Scientist: What surface does the binder cover on this BrxA family protein from Endozoicomonas?

Colleague: A mostly helical face, where arginines and lysines surround a hydrophobic patch. Our minibinder meets it with its second and third helices. All structures and binding effects here are computed, not measured, and may be mistaken.

Scientist: The target sequence is: MNARNWLSDLTTGSMRLRESRLIAELLLTNPDAEQWKEQIEARNLLQKSSVHTSIRVALGLRRRLEPMGPDFLKMIVSDDEVASRQLILLAVLVKSPAACHFMSDVLGEARRMYQPQIPTGAWSDFIQQHSSRVEGLEKYSESTLKKAGSNLVSMLVSTGYLGSSRSMSLQTVYPVSEVLTVIEHLGKMKNIQPHWQYLQSAMECTQ

The starting binder is: MSKSLREIIEELRAVIDSGNSSKLDDALEEFLEAYSIIVNDEGDVSEEDQDIFIKILRALAAAEATGDASPLIEVIDSVLS

The two are predicted to dock like this:
Amino acid sequence: MNARNWLSDLTTGSMRLRESRLIAELLLTNPDAEQWKEQIEARNLLQKSSVHTSIRVALGLRRRLEPMGPDFLKMIVSDDEVASRQLILLAVLVKSPAACHFMSDVLGEARRMYQPQIPTGAWSDFIQQHSSRVEGLEKYSESTLKKAGSNLVSMLVSTGYLGSSRSMSLQTVYPVSEVLTVIEHLGKMKNIQPHWQYLQSAMECTQ
Amino acid sequence: MSKSLREIIEELRAVIDSGNSSKLDDALEEFLEAYSIIVNDEGDVSEEDQDIFIKILRALAAAEATGDASPLIEVIDSVLS
Repeated sequence: MNARNWLSDLTTGSMRLRESRLIAELLLTNPDAEQWKEQIEARNLLQKSSVHTSIRVALGLRRRLEPMGPDFLKMIVSDDEVASRQLILLAVLVKSPAACHFMSDVLGEARRMYQPQIPTGAWSDFIQQHSSRVEGLEKYSESTLKKAGSNLVSMLVSTGYLGSSRSMSLQTVYPVSEVLTVIEHLGKMKNIQPHWQYLQSAMECTQ
Repeated sequence: MSKSLREIIEELRAVIDSGNSSKLDDALEEFLEAYSIIVNDEGDVSEEDQDIFIKILRALAAAEATGDASPLIEVIDSVLS
């Protein structure tokens, strides 16, 4: 497995709940390329200070969210922000084996051992443990790997798995029924990825 | 050290040259990731480099939507020249 596929979404951004809901709403209209450009650039749908930022963020979110399908997108735009946050995190885990295994293995072990918080350096230790198994991970700078970890931790705080990024306090989160429904649906797809077998245990923080 | 924008664009050009049109989606993802690494490692990116990024990103997205890489190749070759 190469480092780009292993890290995937973690290097490019965090949850972006507001933007994710706007992009999901746009995607549900089935926009063509001209309609997409109009909304993202001319209308500044995401309300960014530059066209560069708008294009980059919008495209990254589209690539994260659109493959999950229209039923998933409808769940994202619902009034239930708790469900929306968990579903966006699930989409990250679908794309990133690193995020998925950090949750199932690192958070899962900490929970099984009744630890009140995730240890300082848990992400860097996780990266080091995988350095021999993930081809090209050494090509990533320390700064980039740290940013990937920051993005994941930020999303874990946003969903309630962690109390704050400062404390790294471990909290119990019960996956909403929408998450379990999406995981079941993913298991029926033709292009199943090997790490998808761990999606439910990751969202439950179990091994 | 992180790759320069030019190096990333050269790698994108090589993927396109492989002739595997199903890889255009993967090439876009690689380009987005590689550019994000440059931004993270180097901080500020010049206005010239941002403009180049925007041009290539638009052309790549259009090529993915149409299945025709010819306009994308023209933009890349212009940038690399």

Taking that as the current lead, should E29D with F53Q be considered a downgrade?

Colleague: No, the prediction is essentially a lateral move, so neither is kept. In the binder's second helix, Asp29 retains glutamate's salt bridges to target Arg63 and Lys95. In the third, Gln53 trades phenylalanine's packing against target His52 and Arg56 for a hydrogen bond to His52, which may compensate.

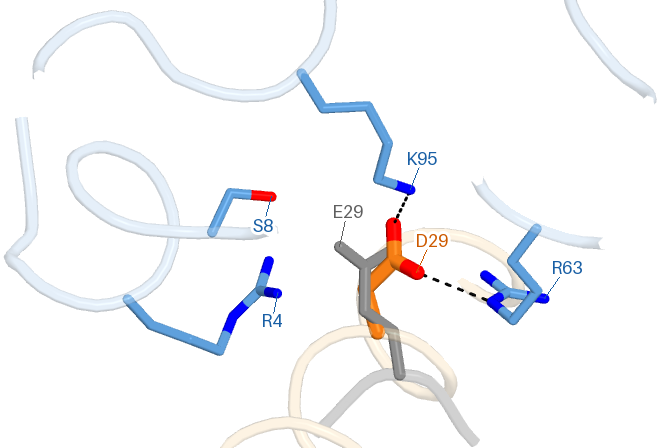
E29D near target Arg4, Ser8, Arg63 and Lys95, with the old side chain gray, the new one orange and target residues blue. Throughout, dashed lines are the polar contacts of just the one model drawn; the text follows the consensus of the predictions, so the two can differ.

Scientist: Does D41L with F53E improve recognition of the target?

Colleague: No, predicted recognition worsens, and no reliable binding arrangement emerges. Leucine cannot reproduce the hydrogen bonds from binder Asp41 to target Ser141 and Thr144, while glutamate puts a charge where Phe53 lies against target His52 and Arg56. Either replacement could be responsible.

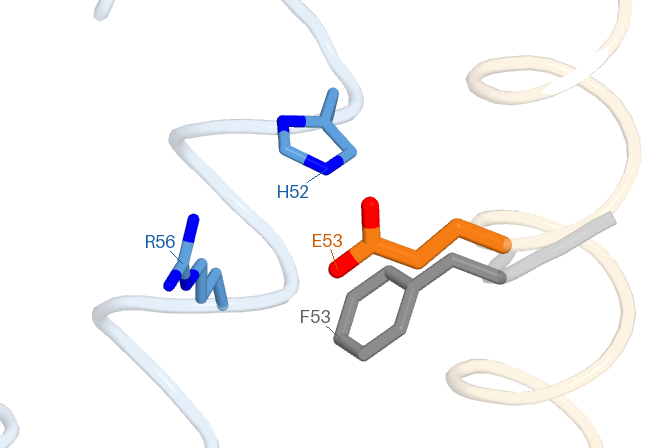
F53E with target His52 and Arg56.

Scientist: I'm tempted to drop the variant with I37Y and Q50K. Would I miss a better binder?

Colleague: No, drop it; predicted binding declines, with the binder's placement uncertain. Binder Ile37 sits against target Tyr140 and Thr144, where tyrosine may be too bulky. Binder Gln50 touches target His52, and lysine would add positive charge to an already basic neighborhood. Their effects can't be separated.

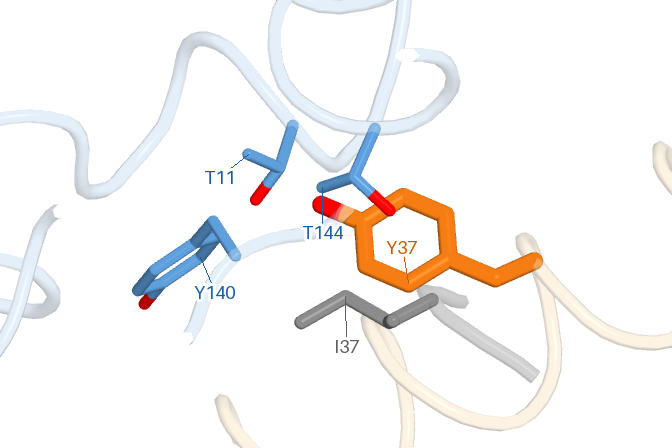
I37Y with target Thr11, Tyr140 and Thr144.

Scientist: Is it true that D41E with L57N leaves binding unaffected?

Colleague: Yes, essentially unaffected in the prediction, so the current lead stays. Binder Glu41 keeps a carboxylate and preserves the hydrogen bonds to target Ser141 and Thr144. In the third helix, Leu57 rests on target Ile55 and Leu59, whereas Asn57 reaches only Ile55, without an evident net cost.

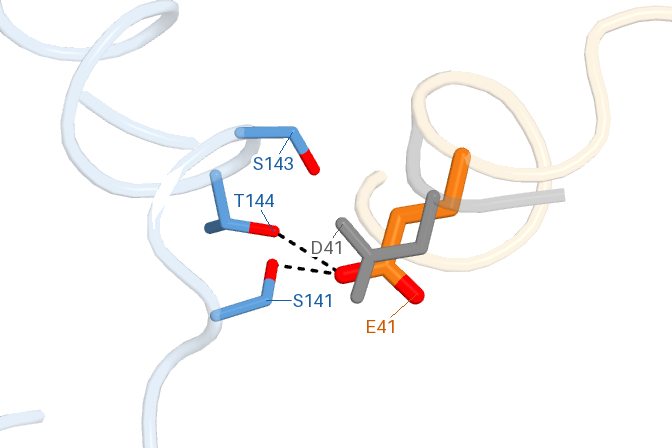
D41E with target Ser141, Ser143 and Thr144.

Scientist: Would the variant with D26E and L28M be preferred over the current lead?

Colleague: No, neither design is expected to bind better. Binder position 26 only grazes target Arg4 with either acid. Met28 keeps leucine's contact with target Arg63 but loses Leu59. Both replacements preserve the side chain's general character, which may explain the tolerance.

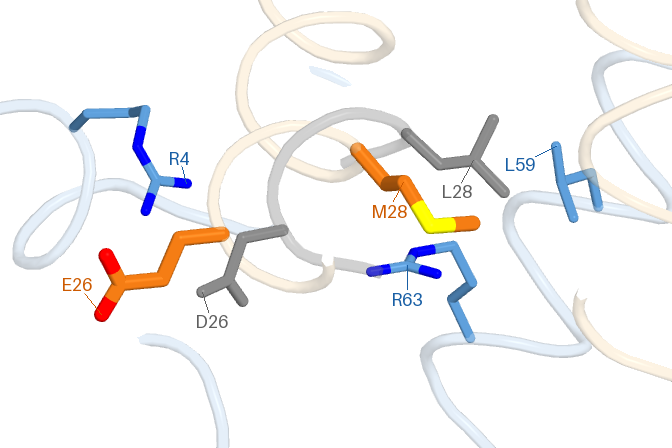
L28M and D26E with target Arg4, Leu59 and Arg63.

Scientist: Does the L57V variant bind less well than the current lead?

Colleague: No, it is predicted to bind better and becomes the current lead. Binder Val57 touches target Ile55 and Leu59 just as leucine does, so the contacts alone don't explain the gain. Perhaps a compact hydrophobic side chain fits this patch more comfortably.

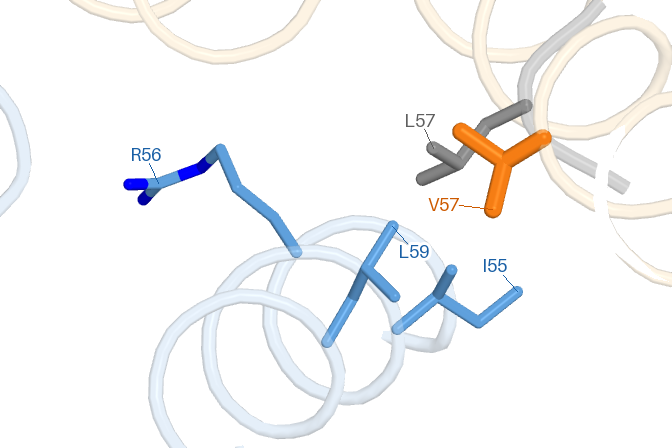
L57V with target Ile55, Arg56 and Leu59.

Scientist: Should we count S36N with N40I as a downgrade?

Colleague: No, it's a predicted upgrade, and both are carried forward. In the second helix, Ser36 touches target Thr12, whereas the longer Asn36 hydrogen-bonds to Arg56. Binder Asn40 only brushes target Ser143, Thr144 and Lys147, while Ile40 settles against Lys147, plausibly along its hydrocarbon stem. Either could outweigh the contacts lost from binder Glu33 to target Arg4 and from binder Val57 to target Ile55.

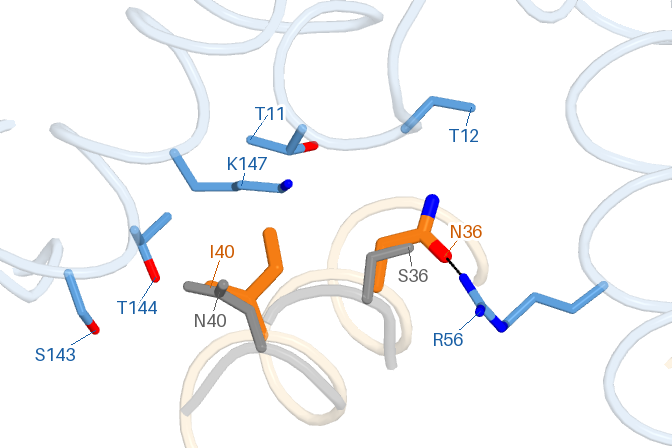
N40I and S36N with target Thr11, Thr12, Arg56, Ser143, Thr144 and Lys147.

Scientist: Do L28E and Y35I together confer better recognition?

Colleague: No, computed recognition is about the same, and neither is adopted. Binder Glu28 turns a packing contact with target Arg63 into a salt bridge. Binder Ile35 still lies against target His52 and Arg56 but lacks tyrosine's hydrogen bond to His52. Binder Glu33 also picks up target Arg4 and Tyr140, so gains and losses may cancel.

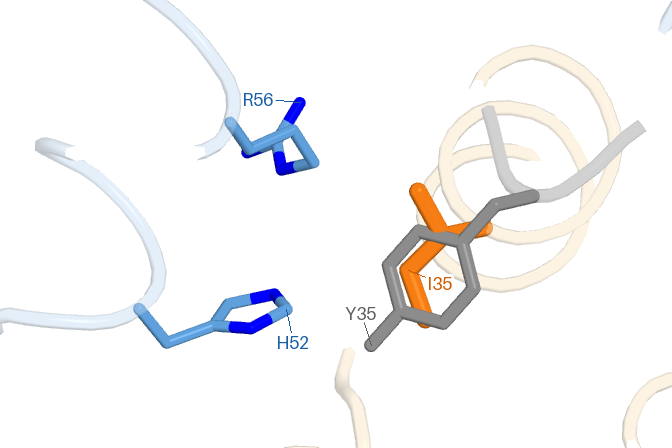
Y35I with target His52 and Arg56.

Scientist: If I leave E30N off the panel, am I missing a better binder?

Colleague: No, it's modelled to bind about the same, so the current lead stands. Binder Glu30 now makes only glancing contact with target Arg4, while Asn30 sits against it. Closer contact may offset the lost negative charge.

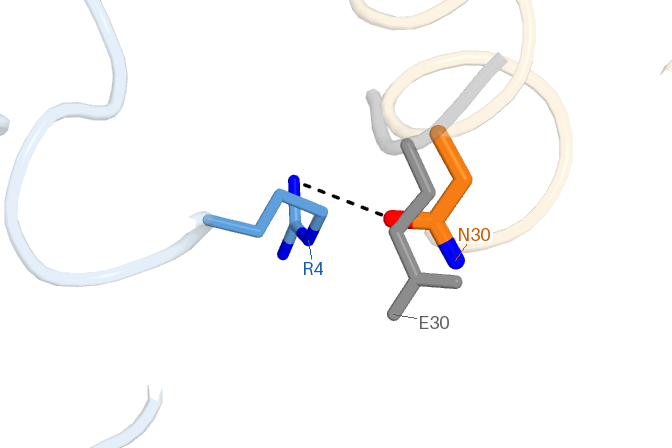
E30N with target Arg4.

Scientist: Would combining E30N with V39L and I54S leave binding unchanged?

Colleague: No, predicted binding rises, and all three enter the current lead. Binder Asn30 again meets target Arg4, and Leu39, like valine, leans on target Arg56. In the third helix, Ser54 largely gives up isoleucine's contact with target His52 and Ile55. Meanwhile binder Leu28, Ile40 and Val57 gain target Leu59, Ser143 and Ile55 respectively, though binder Asp41 loses a hydrogen bond to Ser143. The helices may be settling differently. Since E30N alone is neutral, the gain probably needs at least one of its companions.

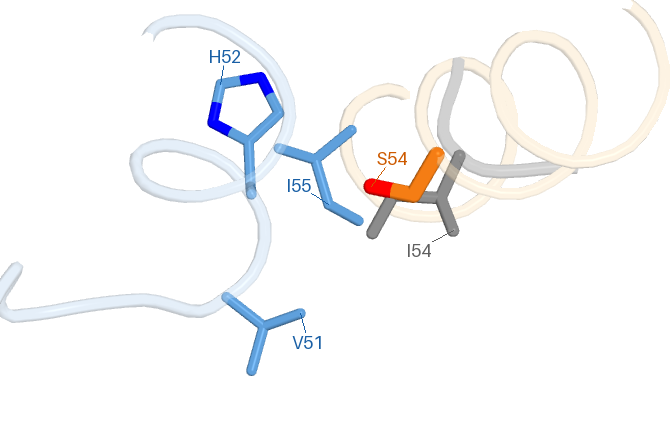
I54S with target Val51, His52 and Ile55.

Scientist: Is the variant with E11Y and I40A preferable for engaging the target?

Colleague: No, the current lead is predicted to bind better. In the first helix, Glu11 hardly reaches target Arg4, and tyrosine finds no lasting contact. Binder Ala40 makes a backbone hydrogen bond to target Ser143 but forfeits isoleucine's packing across Ser143, Thr144 and Lys147. That loss is the likelier cause, although it isn't isolated.

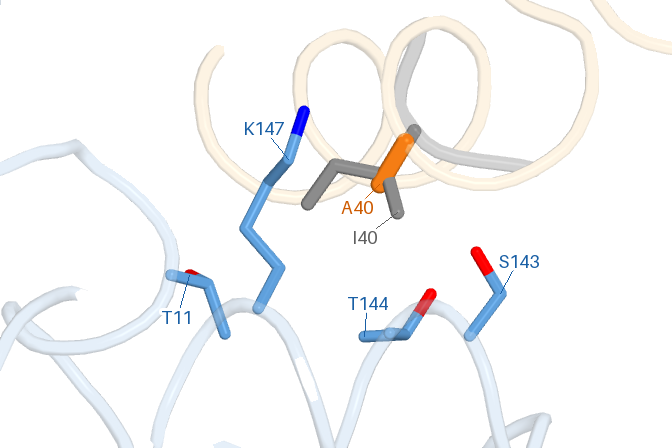
I40A with target Thr11, Ser143, Thr144 and Lys147.

Scientist: Does F53Q with R58D bind less well than the current lead?

Colleague: Yes, far less well in the prediction, with no dependable bound structure. Binder Phe53 gives up the ring that meets target His52 and Arg56. Binder Arg58, though near target Lys37, forms a salt bridge with target Glu41, which aspartate would repel. F53Q is tolerated in the earlier variant, so suspicion falls on this charge reversal, but the surrounding sequence differs too.

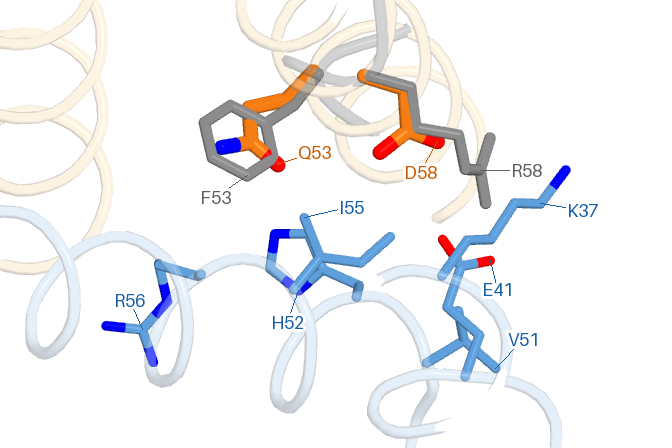
R58D and F53Q, laid onto the earlier design's pose, with target Lys37, Glu41, Val51, His52, Ile55 and Arg56.

Scientist: Would E33H with A61V be a step down?

Colleague: No, the prediction is a step up, and both are kept. Like glutamate, binder His33 touches target Arg4 and hydrogen-bonds to the backbone of Ser8. It also lies against target Thr11 and hydrogen-bonds to Thr11 and Tyr140, while binder Asn30 gains a hydrogen bond to Arg4. In the third helix, Ala61 has no stable partner, but the larger Val61 reaches target Trp36. Both the polar ring and the added hydrophobic contact could contribute.

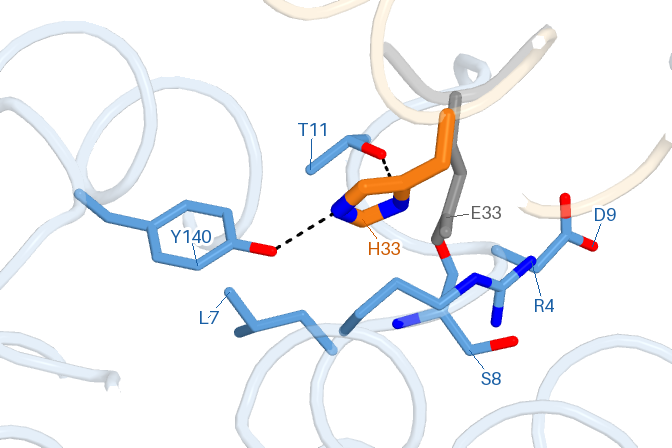
E33H with target Arg4, Leu7, Ser8, Asp9, Thr11 and Tyr140.

Scientist: Does L28I with E29D improve recognition?

Colleague: Yes, modelled recognition improves, making this the current lead. Binder Ile28 touches target Leu59 as well as Arg63, where leucine in this comparison meets only Arg63. Binder Asp29 keeps the salt bridges to target Arg63 and Lys95 and adds a backbone hydrogen bond with Arg4. The bond from binder Asn36 to target Arg56 also returns. E29D brings no net gain when paired with F53Q, so its own share is unclear.

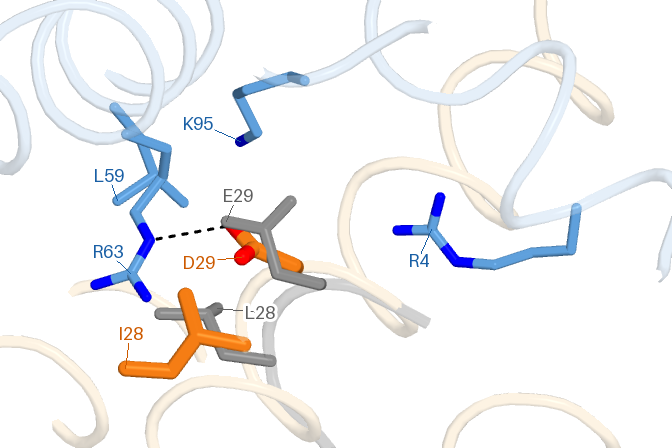
E29D and L28I with target Arg4, Leu59, Arg63 and Lys95.

Scientist: Would dropping the variant with H33Q and Q50E cost us a better binder?

Colleague: No, it's expected to bind about the same and isn't adopted. Binder Gln33 keeps histidine's hydrogen bonds to target Ser8 and Tyr140 and bonds to the Arg4 backbone, but loses Thr11. Binder Glu50 still touches target His52 and adds a backbone hydrogen bond. Elsewhere, binder Glu11 and Asp51 gain polar links to Arg4 and His52, while Asp29, Asn30 and Tyr35 lose theirs. It looks like an even exchange.

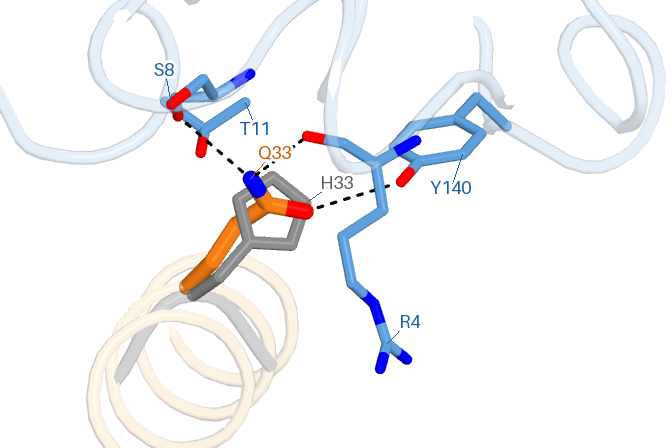
H33Q with target Arg4, Ser8, Thr11 and Tyr140.

Scientist: Is it true that Q50E alone leaves binding unaffected?

Colleague: Yes, predicted binding is essentially unchanged, so Gln50 stays. Binder Glu50 again adds a backbone hydrogen bond to its contact with target His52, and binder Asp51 and Ser54 bond to that histidine too. But binder Tyr35 loses His52, and binder Asn36 loses its bond to target Arg56. The histidine seems to switch partners without net benefit.

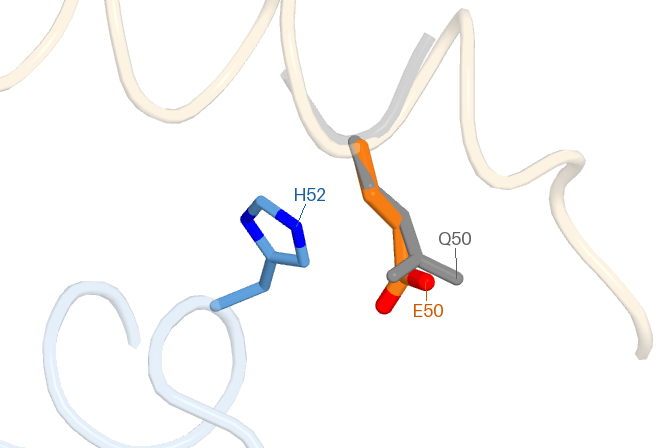
Q50E with target His52.

Scientist: Which design comes out best overall?

Colleague: The one carrying L28I, E29D, E30N, E33H, S36N, V39L, N40I, I54S, L57V and A61V. It is predicted to bind far better than the start, with a confidently modelled interface.

Its sequence is: MSKSLREIIEELRAVIDSGNSSKLDDAIDNFLHAYNIILIDEGDVSEEDQDIFSKIVRALVAAEATGDASPLIEVIDSVLS

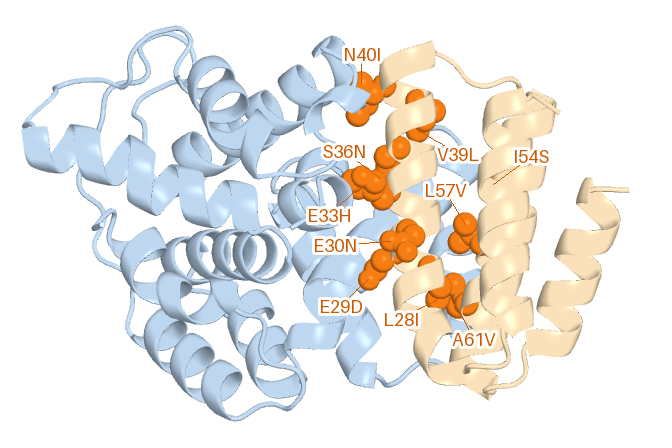
The final complex, with the target pale blue, the binder pale orange and side chains that differ from the start as orange spheres.

Scientist: So what does this target want from a binder?

Colleague: The predictions favor modestly sized hydrophobic side chains: binder Ile28, Leu32 and Val57 around target Leu59, Val61 against target Trp36, and Ile40 against target Ser143, Thr144 and Lys147. Only valine at 57 shows its benefit in isolation.

They also favor matched charges, with binder Asp25, Asp29 and Glu64 facing target Arg63, and binder Arg58 facing target Glu41. Hydrogen-bonding side chains suit the polar spots: histidine or glutamine at binder position 33 near target Ser8 and Tyr140, asparagine at 36 for target Arg56, and an acid at 41 for target Ser141 and Thr144. Binder Tyr35 and Phe53 cover target His52 and Arg56, though both tolerate some replacement.

They disfavor the variant that reverses the charge at binder position 58 most strongly, and also those with alanine at 40, leucine at 41 with glutamate at 53, or tyrosine at 37 with lysine at 50. Each warning comes from paired replacements, so individual blame remains an inference.